A protein surface that mixes greasy side chains with polar and charged ones poses a chemical problem: how can a binder cover the greasy parts without burying polar groups that then lack a partner? The helical face of our target, a YdhG-like domain-containing protein, is such a surface. No binding has been measured, and every structure and outcome here comes from computation.

Target: MKYPFSDDKVARVFAAFPASERDMALSLRDLIFEVADATPEVGRLEETLKWGQPSYLTPETKSGSTLRVGLANGGGVAIFAHCGTDIISTYAATFGGLDQIEGNRAVVFRCADDIAPARLRLLVHHGLTYHLRKATFASA

Starting minibinder: QRDEDEEELREARRRAERLSESQLSFLLRALRFLLRQMRRARSSGSSSDDTEDIRDILKFFLSLYERFLREFREAERRRRQ

Structure prediction before any mutation:
């Protein structure tokens, strides 16, 4: 396993997903850790449960807004972002028509083929660095 | 100079007029992240599948962004006249 679980309660939530959704959710999890590893500004990625749902935080740097992974209504899995941010809406505006978007809160994947890793890495990066978006102009 | 080219430019302008400061920041930060990922893949000799996907998304971004900026600058110039 590329990213072992450090919290058994989170591991049990993933294990309890139906088999198809579990495999997809684990792919999303791996991608979140991969982006965090590739993004020094994130620091340590914390994986925990919030309201029973796997959640990904940036406690050392506070660079990001919380992302979550879970089951989608009607089947499949989703990545969730806080609806008070523009994380989902900005992604949807950039890649219009390519993903199933649920309100201002989620990108939904009904099957493994719906997961497009290249653009999904951009969603995850945006979420994990959300609070750094204003500080970028001086670093040209 | 096809009608399809003109229609694509009109659509790009409408999209650019809807871009916010947050969306521009997202695009710039996404570009920096993609370039960082490409450097890592080249130096480590990593899988070409991920690098090719990132390269395709980058080309799409740059093409769309360049068309948006050109349309926006032309519209601004006309308004100033």

The binder has 81 residues and meets the target with two helices. All mutations are in the binder, and any residue numbered above 81 is the target's. Each mutant is compared with its parent, the best design so far.

## Mutant 1

What do A12V and F61T do? A12, in helix 1, has no steady target contact, while F61, in helix 2, rests against target T94, F95 and L122.

Prediction: Computed binding goes up, and this becomes the parent. V12 stays clear of the target and T61 only grazes L122, but binder F60 now meets F95, and L19 and Q23 reach A93. Removing a bulky ring may let its neighbours settle closer, though the two mutations are not tested separately.

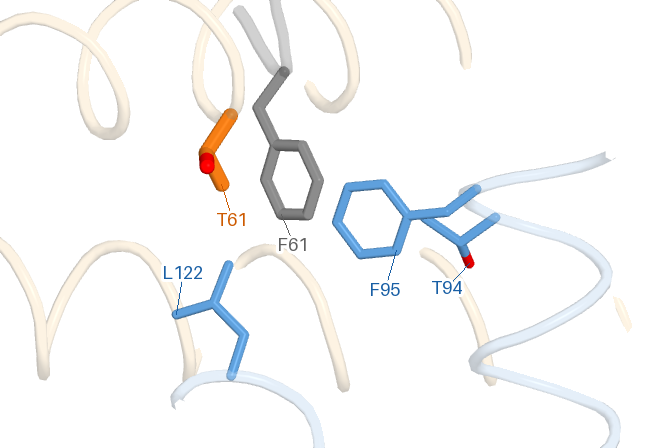
F61T near target T94, F95 and L122, with the old side chain gray, the new one orange and target residues blue. In every panel, a dashed line is a polar contact in that particular model; the text follows the consensus of the predictions, so the two can differ.

## Mutant 2

How does helix 1 take two aromatic rings, S25F and R29Y? S25 hydrogen-bonds to the backbone of target R133. R29 lies against R133 and hydrogen-bonds to H126 and T129.

Prediction: The mutant comes out far behind, with no reliable placement on the target. Lost hydrogen bonds or crowding could be responsible, but there are no contacts to judge by.

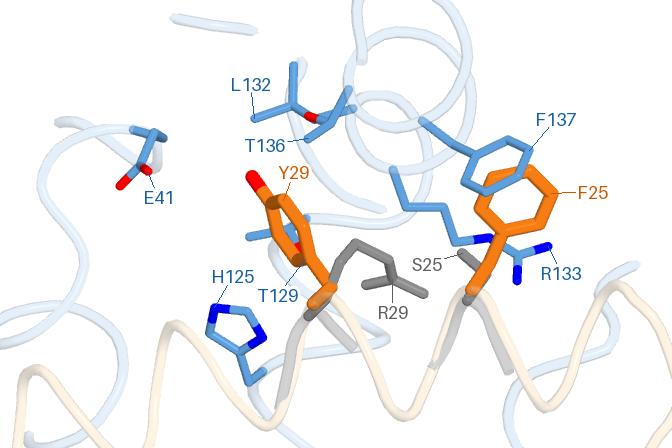
S25F and R29Y near target H125, T129, R133 and F137.

## Mutant 3

What if L64R accompanies S25F and R29Y? In helix 2 of the parent, L64 leans on target F95.

Prediction: Computed binding again drops sharply, and the docking is uncertain. The added arginine does not rescue the pair, and its own effect cannot be read.

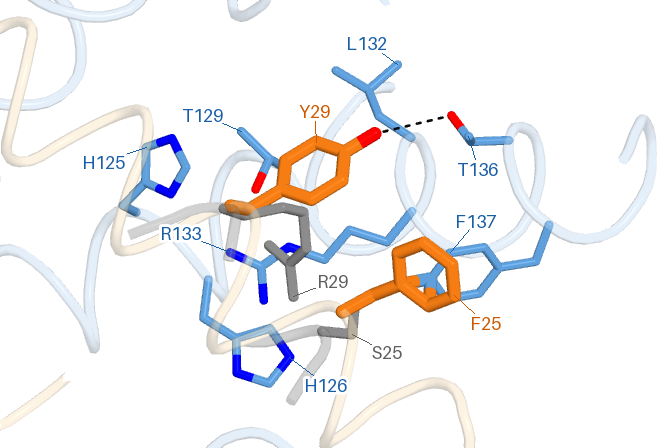
S25F and R29Y near target H125, H126, R133 and F137.

## Mutant 4

And R29Y with Q37E and R67V? R29 has its hydrogen bonds to target H126 and T129, Q37 brushes target A38, and R67 has no lasting contact.

Prediction: This one comes out ahead, and all three mutations are kept. The binder shifts, and Y29 lies against L122, H125, H126 and R133, hydrogen-bonding to H125 and to the backbones of L122 and H126. E37 only skims R121, and V67 stays clear. Tyrosine is the likeliest contributor, since a ring bearing a hydroxyl suits a partly greasy, partly polar patch.

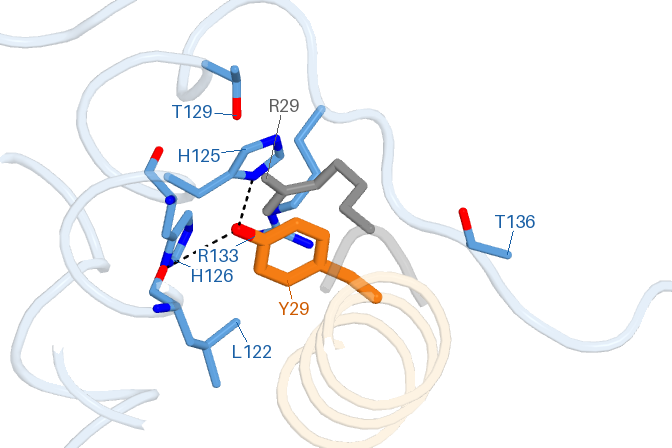
R29Y near target L122, H125, H126 and R133.

## Mutant 5

Where do Q23H and L28F, both in helix 1, lead? Q23 hydrogen-bonds to target T94 and the backbone of T90, whereas L28 has no steady partner.

Prediction: Computed binding goes down. H23 keeps the T94 bond but not the one to T90, and F28 reaches F137. The binder also moves, breaking the bonds from S25 to R133 and from Y29 to the L122 backbone. The new packing apparently fails to repay these losses.

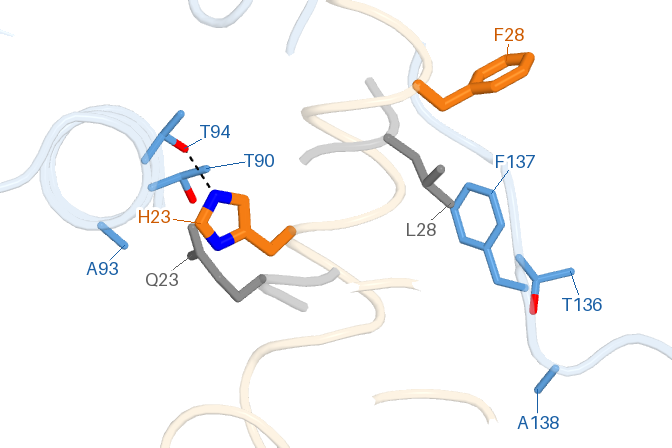
Q23H and L28F near target T90, A93, T94 and F137.

## Mutant 6

What follows from E21F with Y29A? Binder E21 makes no regular contact, while Y29 spans target L122, H125, H126 and R133.

Prediction: The mutant falls well behind its parent. In a shifted pose, F21 finds F137, but A29 scarcely reaches H125. A methyl group can replace neither the ring nor its hydrogen bonds, which probably explains the loss.

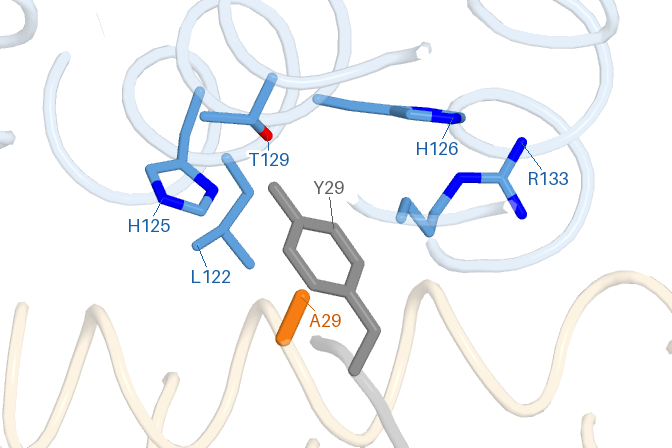
Y29A near target L122, H125, H126 and R133.

## Mutant 7

How do S25G, A30M and R36K fare in helix 1? S25 hydrogen-bonds to target R133, A30 sits against L122, and R36 just reaches H125.

Prediction: Computed binding falls steeply. G25 makes only glancing contacts, K36 has none that last, and M30 still meets L122. The binder shifts, and Y29 loses its hold on L122 and its bond to the H126 backbone. Methionine may wedge the helix away, and glycine may make it less stable.

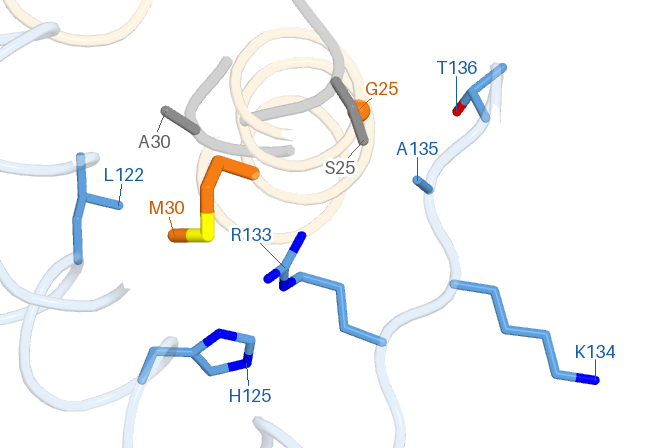
S25G and A30M near target L122, H125 and R133.

## Mutant 8

What about S22R, S25F and L64R together? S22 hydrogen-bonds to target D86 and S25 to R133, while L64 now rests on T94.

Prediction: The mutant comes out ahead and takes over as parent. F25 lies against F137, and R64 keeps the T94 contact while hydrogen-bonding to the A93 backbone. R22 only grazes D86, and Y29 loses its bond to the L122 backbone. Ring packing and the new hydrogen bond plausibly account for the gain. Context matters, though: F25, Y29 and R64 were all in mutant 3, which lacked only S22R, Q37E and R67V. The contacts do not explain that reversal.

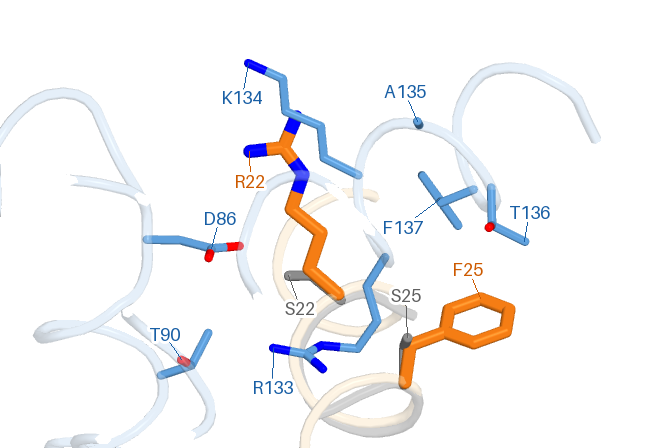
S22R and S25F near target D86, R133 and F137.

## Mutant 9

What happens with F26L, E37G and R40Y in helix 1? F26 nestles against target T90, Y91 and H126. E37 skims R121, and R40 holds its positive charge near that same arginine.

Prediction: Computed binding goes down a long way, and no dependable pose emerges. Any relief of charge repulsion may be outweighed by losing the F26 ring or by placing glycine in a helix.

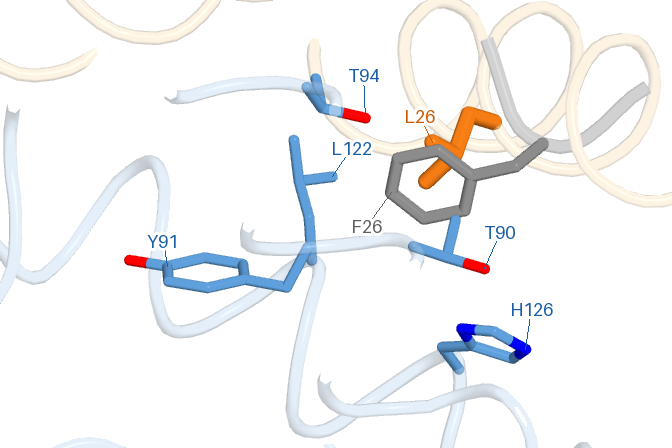
F26L near target T90, Y91 and H126.

## Mutant 10

How does helix 2 respond to I57L and F60Q? I57 contacts target F95 and R119, and F60 covers F95 and L98.

Prediction: The mutant comes out behind. L57 keeps both contacts and adds A118, but Q60 hardly reaches F95 or L98. Binder Q23 and D53 also lose their bonds to the target backbone. Glutamine is the likelier cause, as an amide is poor cover for a greasy patch.

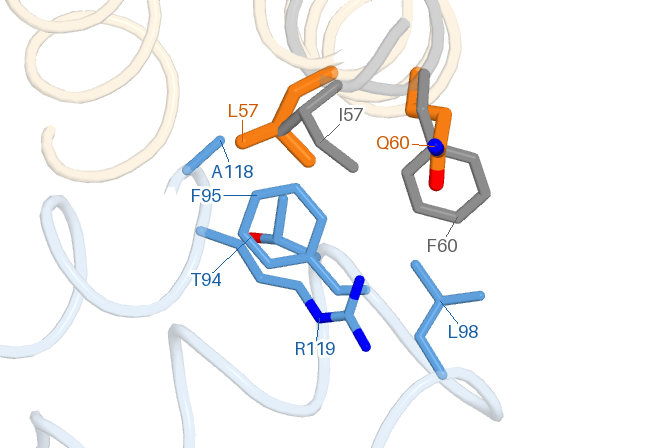
I57L and F60Q near target F95, L98, A118 and R119.

## Mutant 11

What is the effect of Y29L, D53V and R64T? Y29 hydrogen-bonds to target H125 and H126, D53 to the A118 backbone, and R64 to the A93 backbone.

Prediction: A large fall in computed binding leaves the binder without a trustworthy position. Hydrogen-bonding side chains change on both helices at once, so the blame cannot be assigned to one.

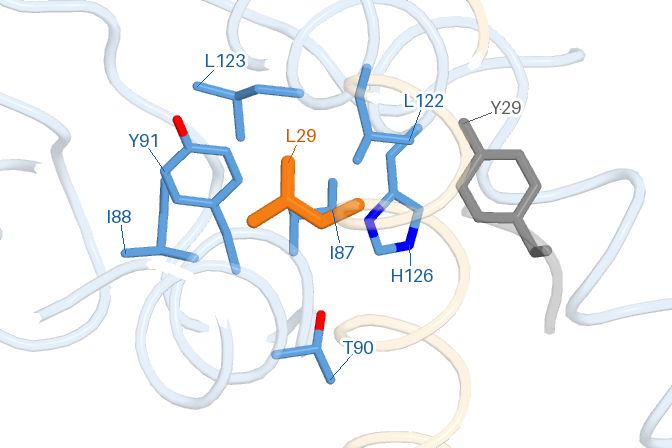
Y29L, laid onto the parent's pose, near target Y91, L122 and H126.

## Mutant 12

What do D53A, I54A and F60M bring to helix 2? D53 bonds to the backbone of target A118, I54 brushes that residue, and F60 covers F95 and L98.

Prediction: The mutant ends up far behind, its placement unresolved. Methionine is greasy but lacks a broad, flat face, and the two alanines may weaken the helix's support further.

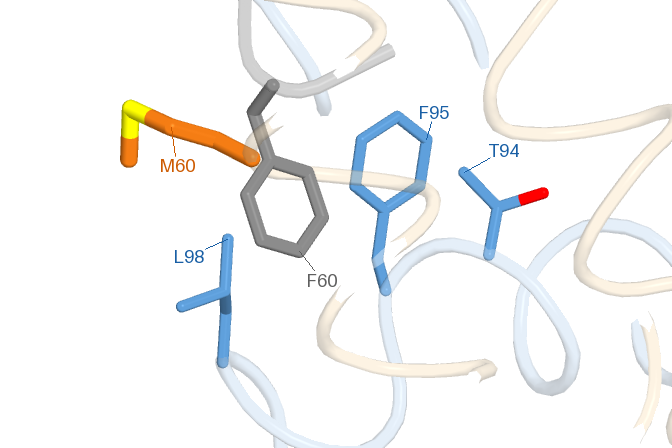
F60M, laid onto the parent's pose, near target T94, F95 and L98.

## Mutant 13

Suppose we make E37Y, F60A and F68H? E37 and F68 lightly touch target R121 and A93 respectively, and F60 sits on F95 and L98.

Prediction: Computed binding plunges, with no convincing docking. Uncovering F95 and L98 is a plausible cause, although the other two mutations may contribute.

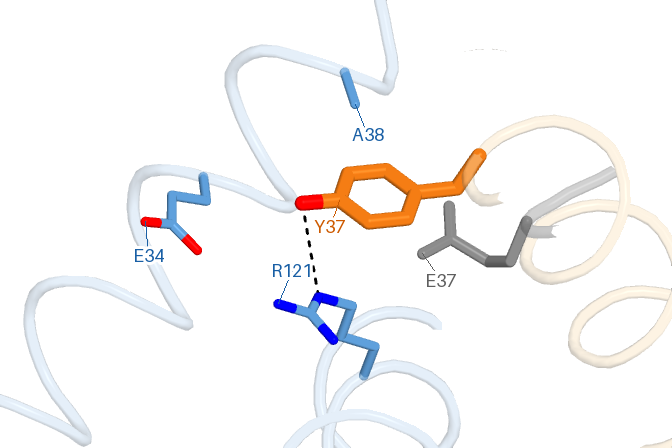
E37Y near target E34, A38 and R121.

## Mutant 14

How does F60Q behave alongside Q23K and R55E? F60 has its patch on target F95 and L98. Q23 contacts A93 and hydrogen-bonds to T90 and T94, while R55 has no steady contact.

Prediction: This mutant trails the parent by a wide margin. K23 and E55 hold no target partner, Q60 makes only faint contact, and binder F26 loses Y91. The drop exceeds that of mutant 10, suggesting an extra cost for losing the Q23 amide.

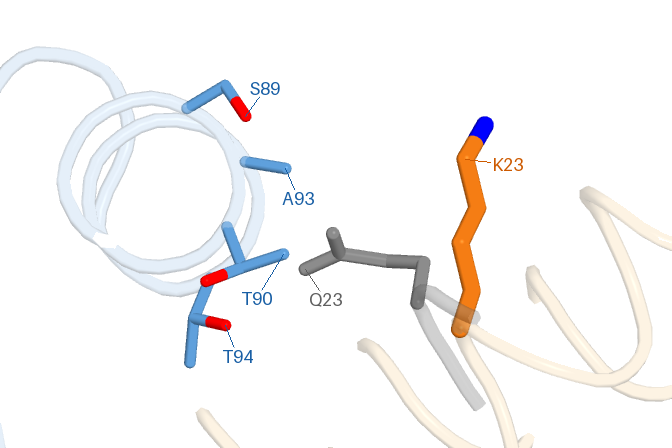
Q23K near target T90, A93 and T94.

## Mutant 15

What of Q23E, E37D and F68A? Q23 has its two bonds to target T90 and T94, while E37 and F68 only graze R121 and A93.

Prediction: Computed binding is much lower. D37 forms a salt bridge with R121, but E23 and A68 lose touch with the target, and the binder shifts. Glutamate resembles glutamine in shape yet cannot donate a hydrogen bond to a backbone carbonyl, which may be the problem.

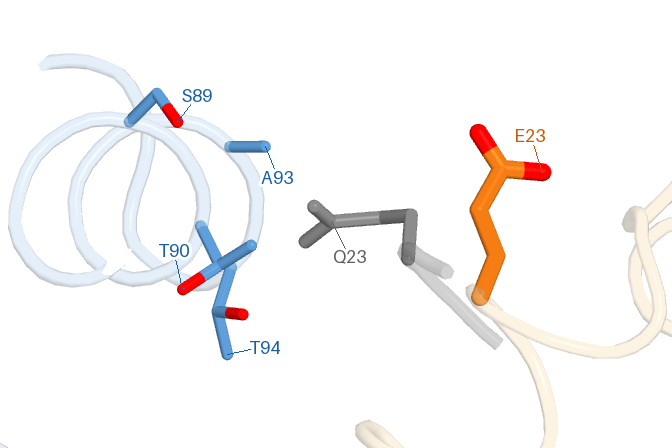
Q23E near target T90, A93 and T94.

## Mutant 16

Where do Y29R, F33K and F60L take us? Y29 lies along target H125 and H126, F33 against R121, L122 and H125, and F60 on F95 and L98.

Prediction: The mutant lands far behind, and its pose is in doubt. Three rings disappear, and two positive charges arrive near target arginines. Arginine at 29 did dock in the starting design, so the combination is probably at fault.

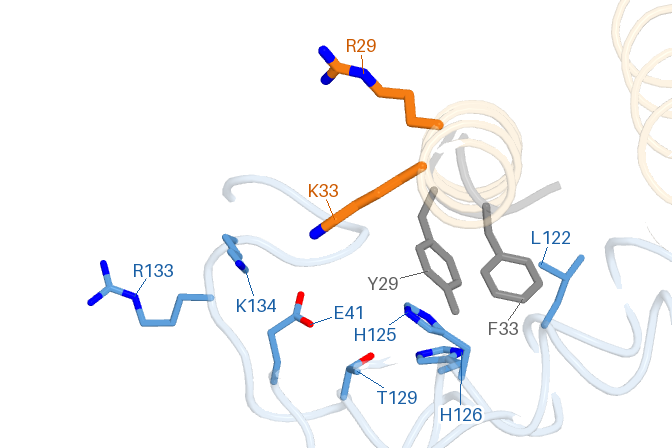
Y29R and F33K near target L122, H125, H126 and R133.

## Mutant 17

What comes of F33Y with E37K? In helix 1, F33 presses against target R121, L122 and H125, and E37 sits just within reach of R121.

Prediction: Computed binding goes down heavily, and no credible complex forms. The added hydroxyl may lack room or a partner, and lysine may repel R121. Either or both could be responsible.

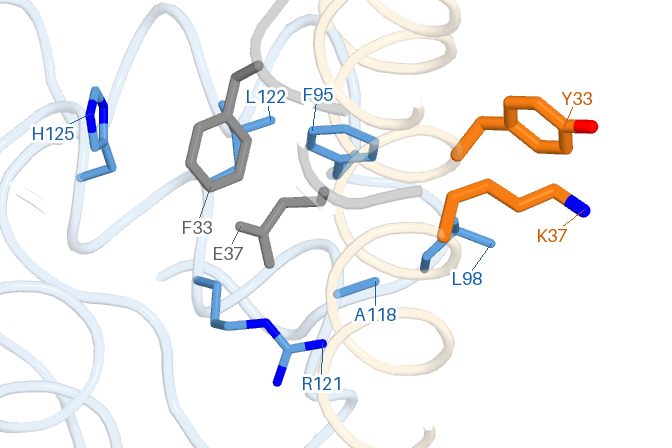
F33Y and E37K, laid onto the parent's pose, near target R121, L122 and H125.

## Mutant 18

What does pairing D53A with I57L do? D53 hydrogen-bonds to the backbone of target A118, and I57 rests on F95 and R119.

Prediction: The mutant comes out about level, and the parent stays. A53 loses the contact, while L57 meets F95, R119 and A118. The D53 bond seems dispensable, or is offset by packing. This also strengthens the case against F60Q in mutant 10.

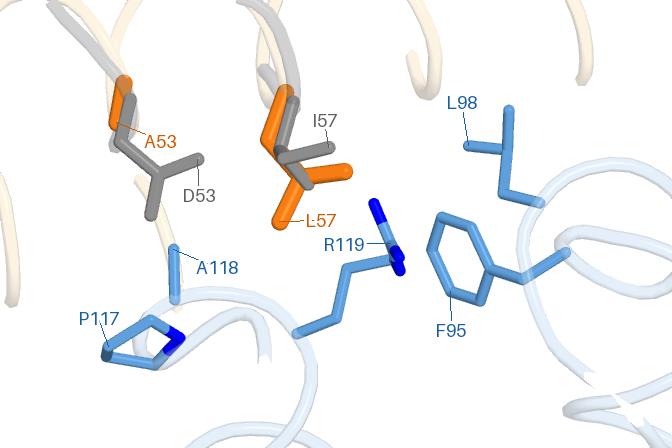
D53A and I57L near target F95, A118 and R119.

## What the target asks for

The best design is mutant 8, carrying A12V, S22R, S25F, R29Y, Q37E, F61T, L64R and R67V. It comes out far ahead of the start in the prediction, with a confidently modelled interface.

Final sequence: QRDEDEEELREVRRRAERLSERQLFFLLYALRFLLREMRRARSSGSSSDDTEDIRDILKFTLSRYEVFLREFREAERRRRQ

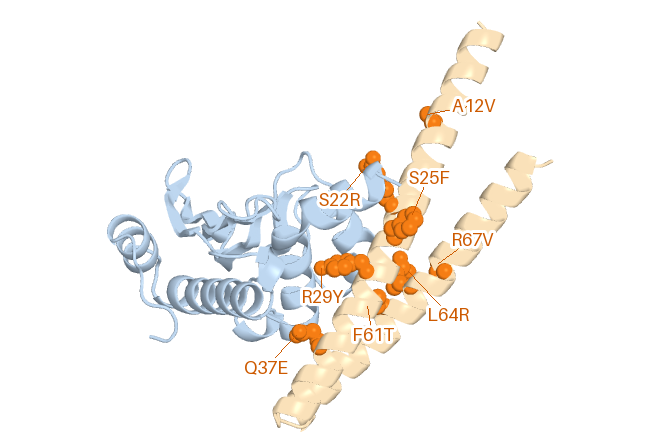
The final complex, with the target pale blue, the binder pale orange and side chains that differ from the start as orange spheres.

The predictions favor a row of rings on helix 1: F25 against target F137, F26 against T90, Y91 and H126, Y29 along the two histidines, and F33 against R121, L122 and H125. Between them, binder L27 meets T94 and the small A30 meets L122. On helix 2, they favor phenylalanine at 60 over F95 and L98, with isoleucine or leucine at 57. Polar support comes from the neutral amide of Q23 at T90 and T94, and from R64 at the A93 backbone.

They disfavor replacing the rings at 26, 29, 33 and 60, putting a charge at 23, enlarging 30, and adding positive charge near R121. Because these changes all came in combination, each preference is an inference, and a mutation that fares poorly in one background may suit another.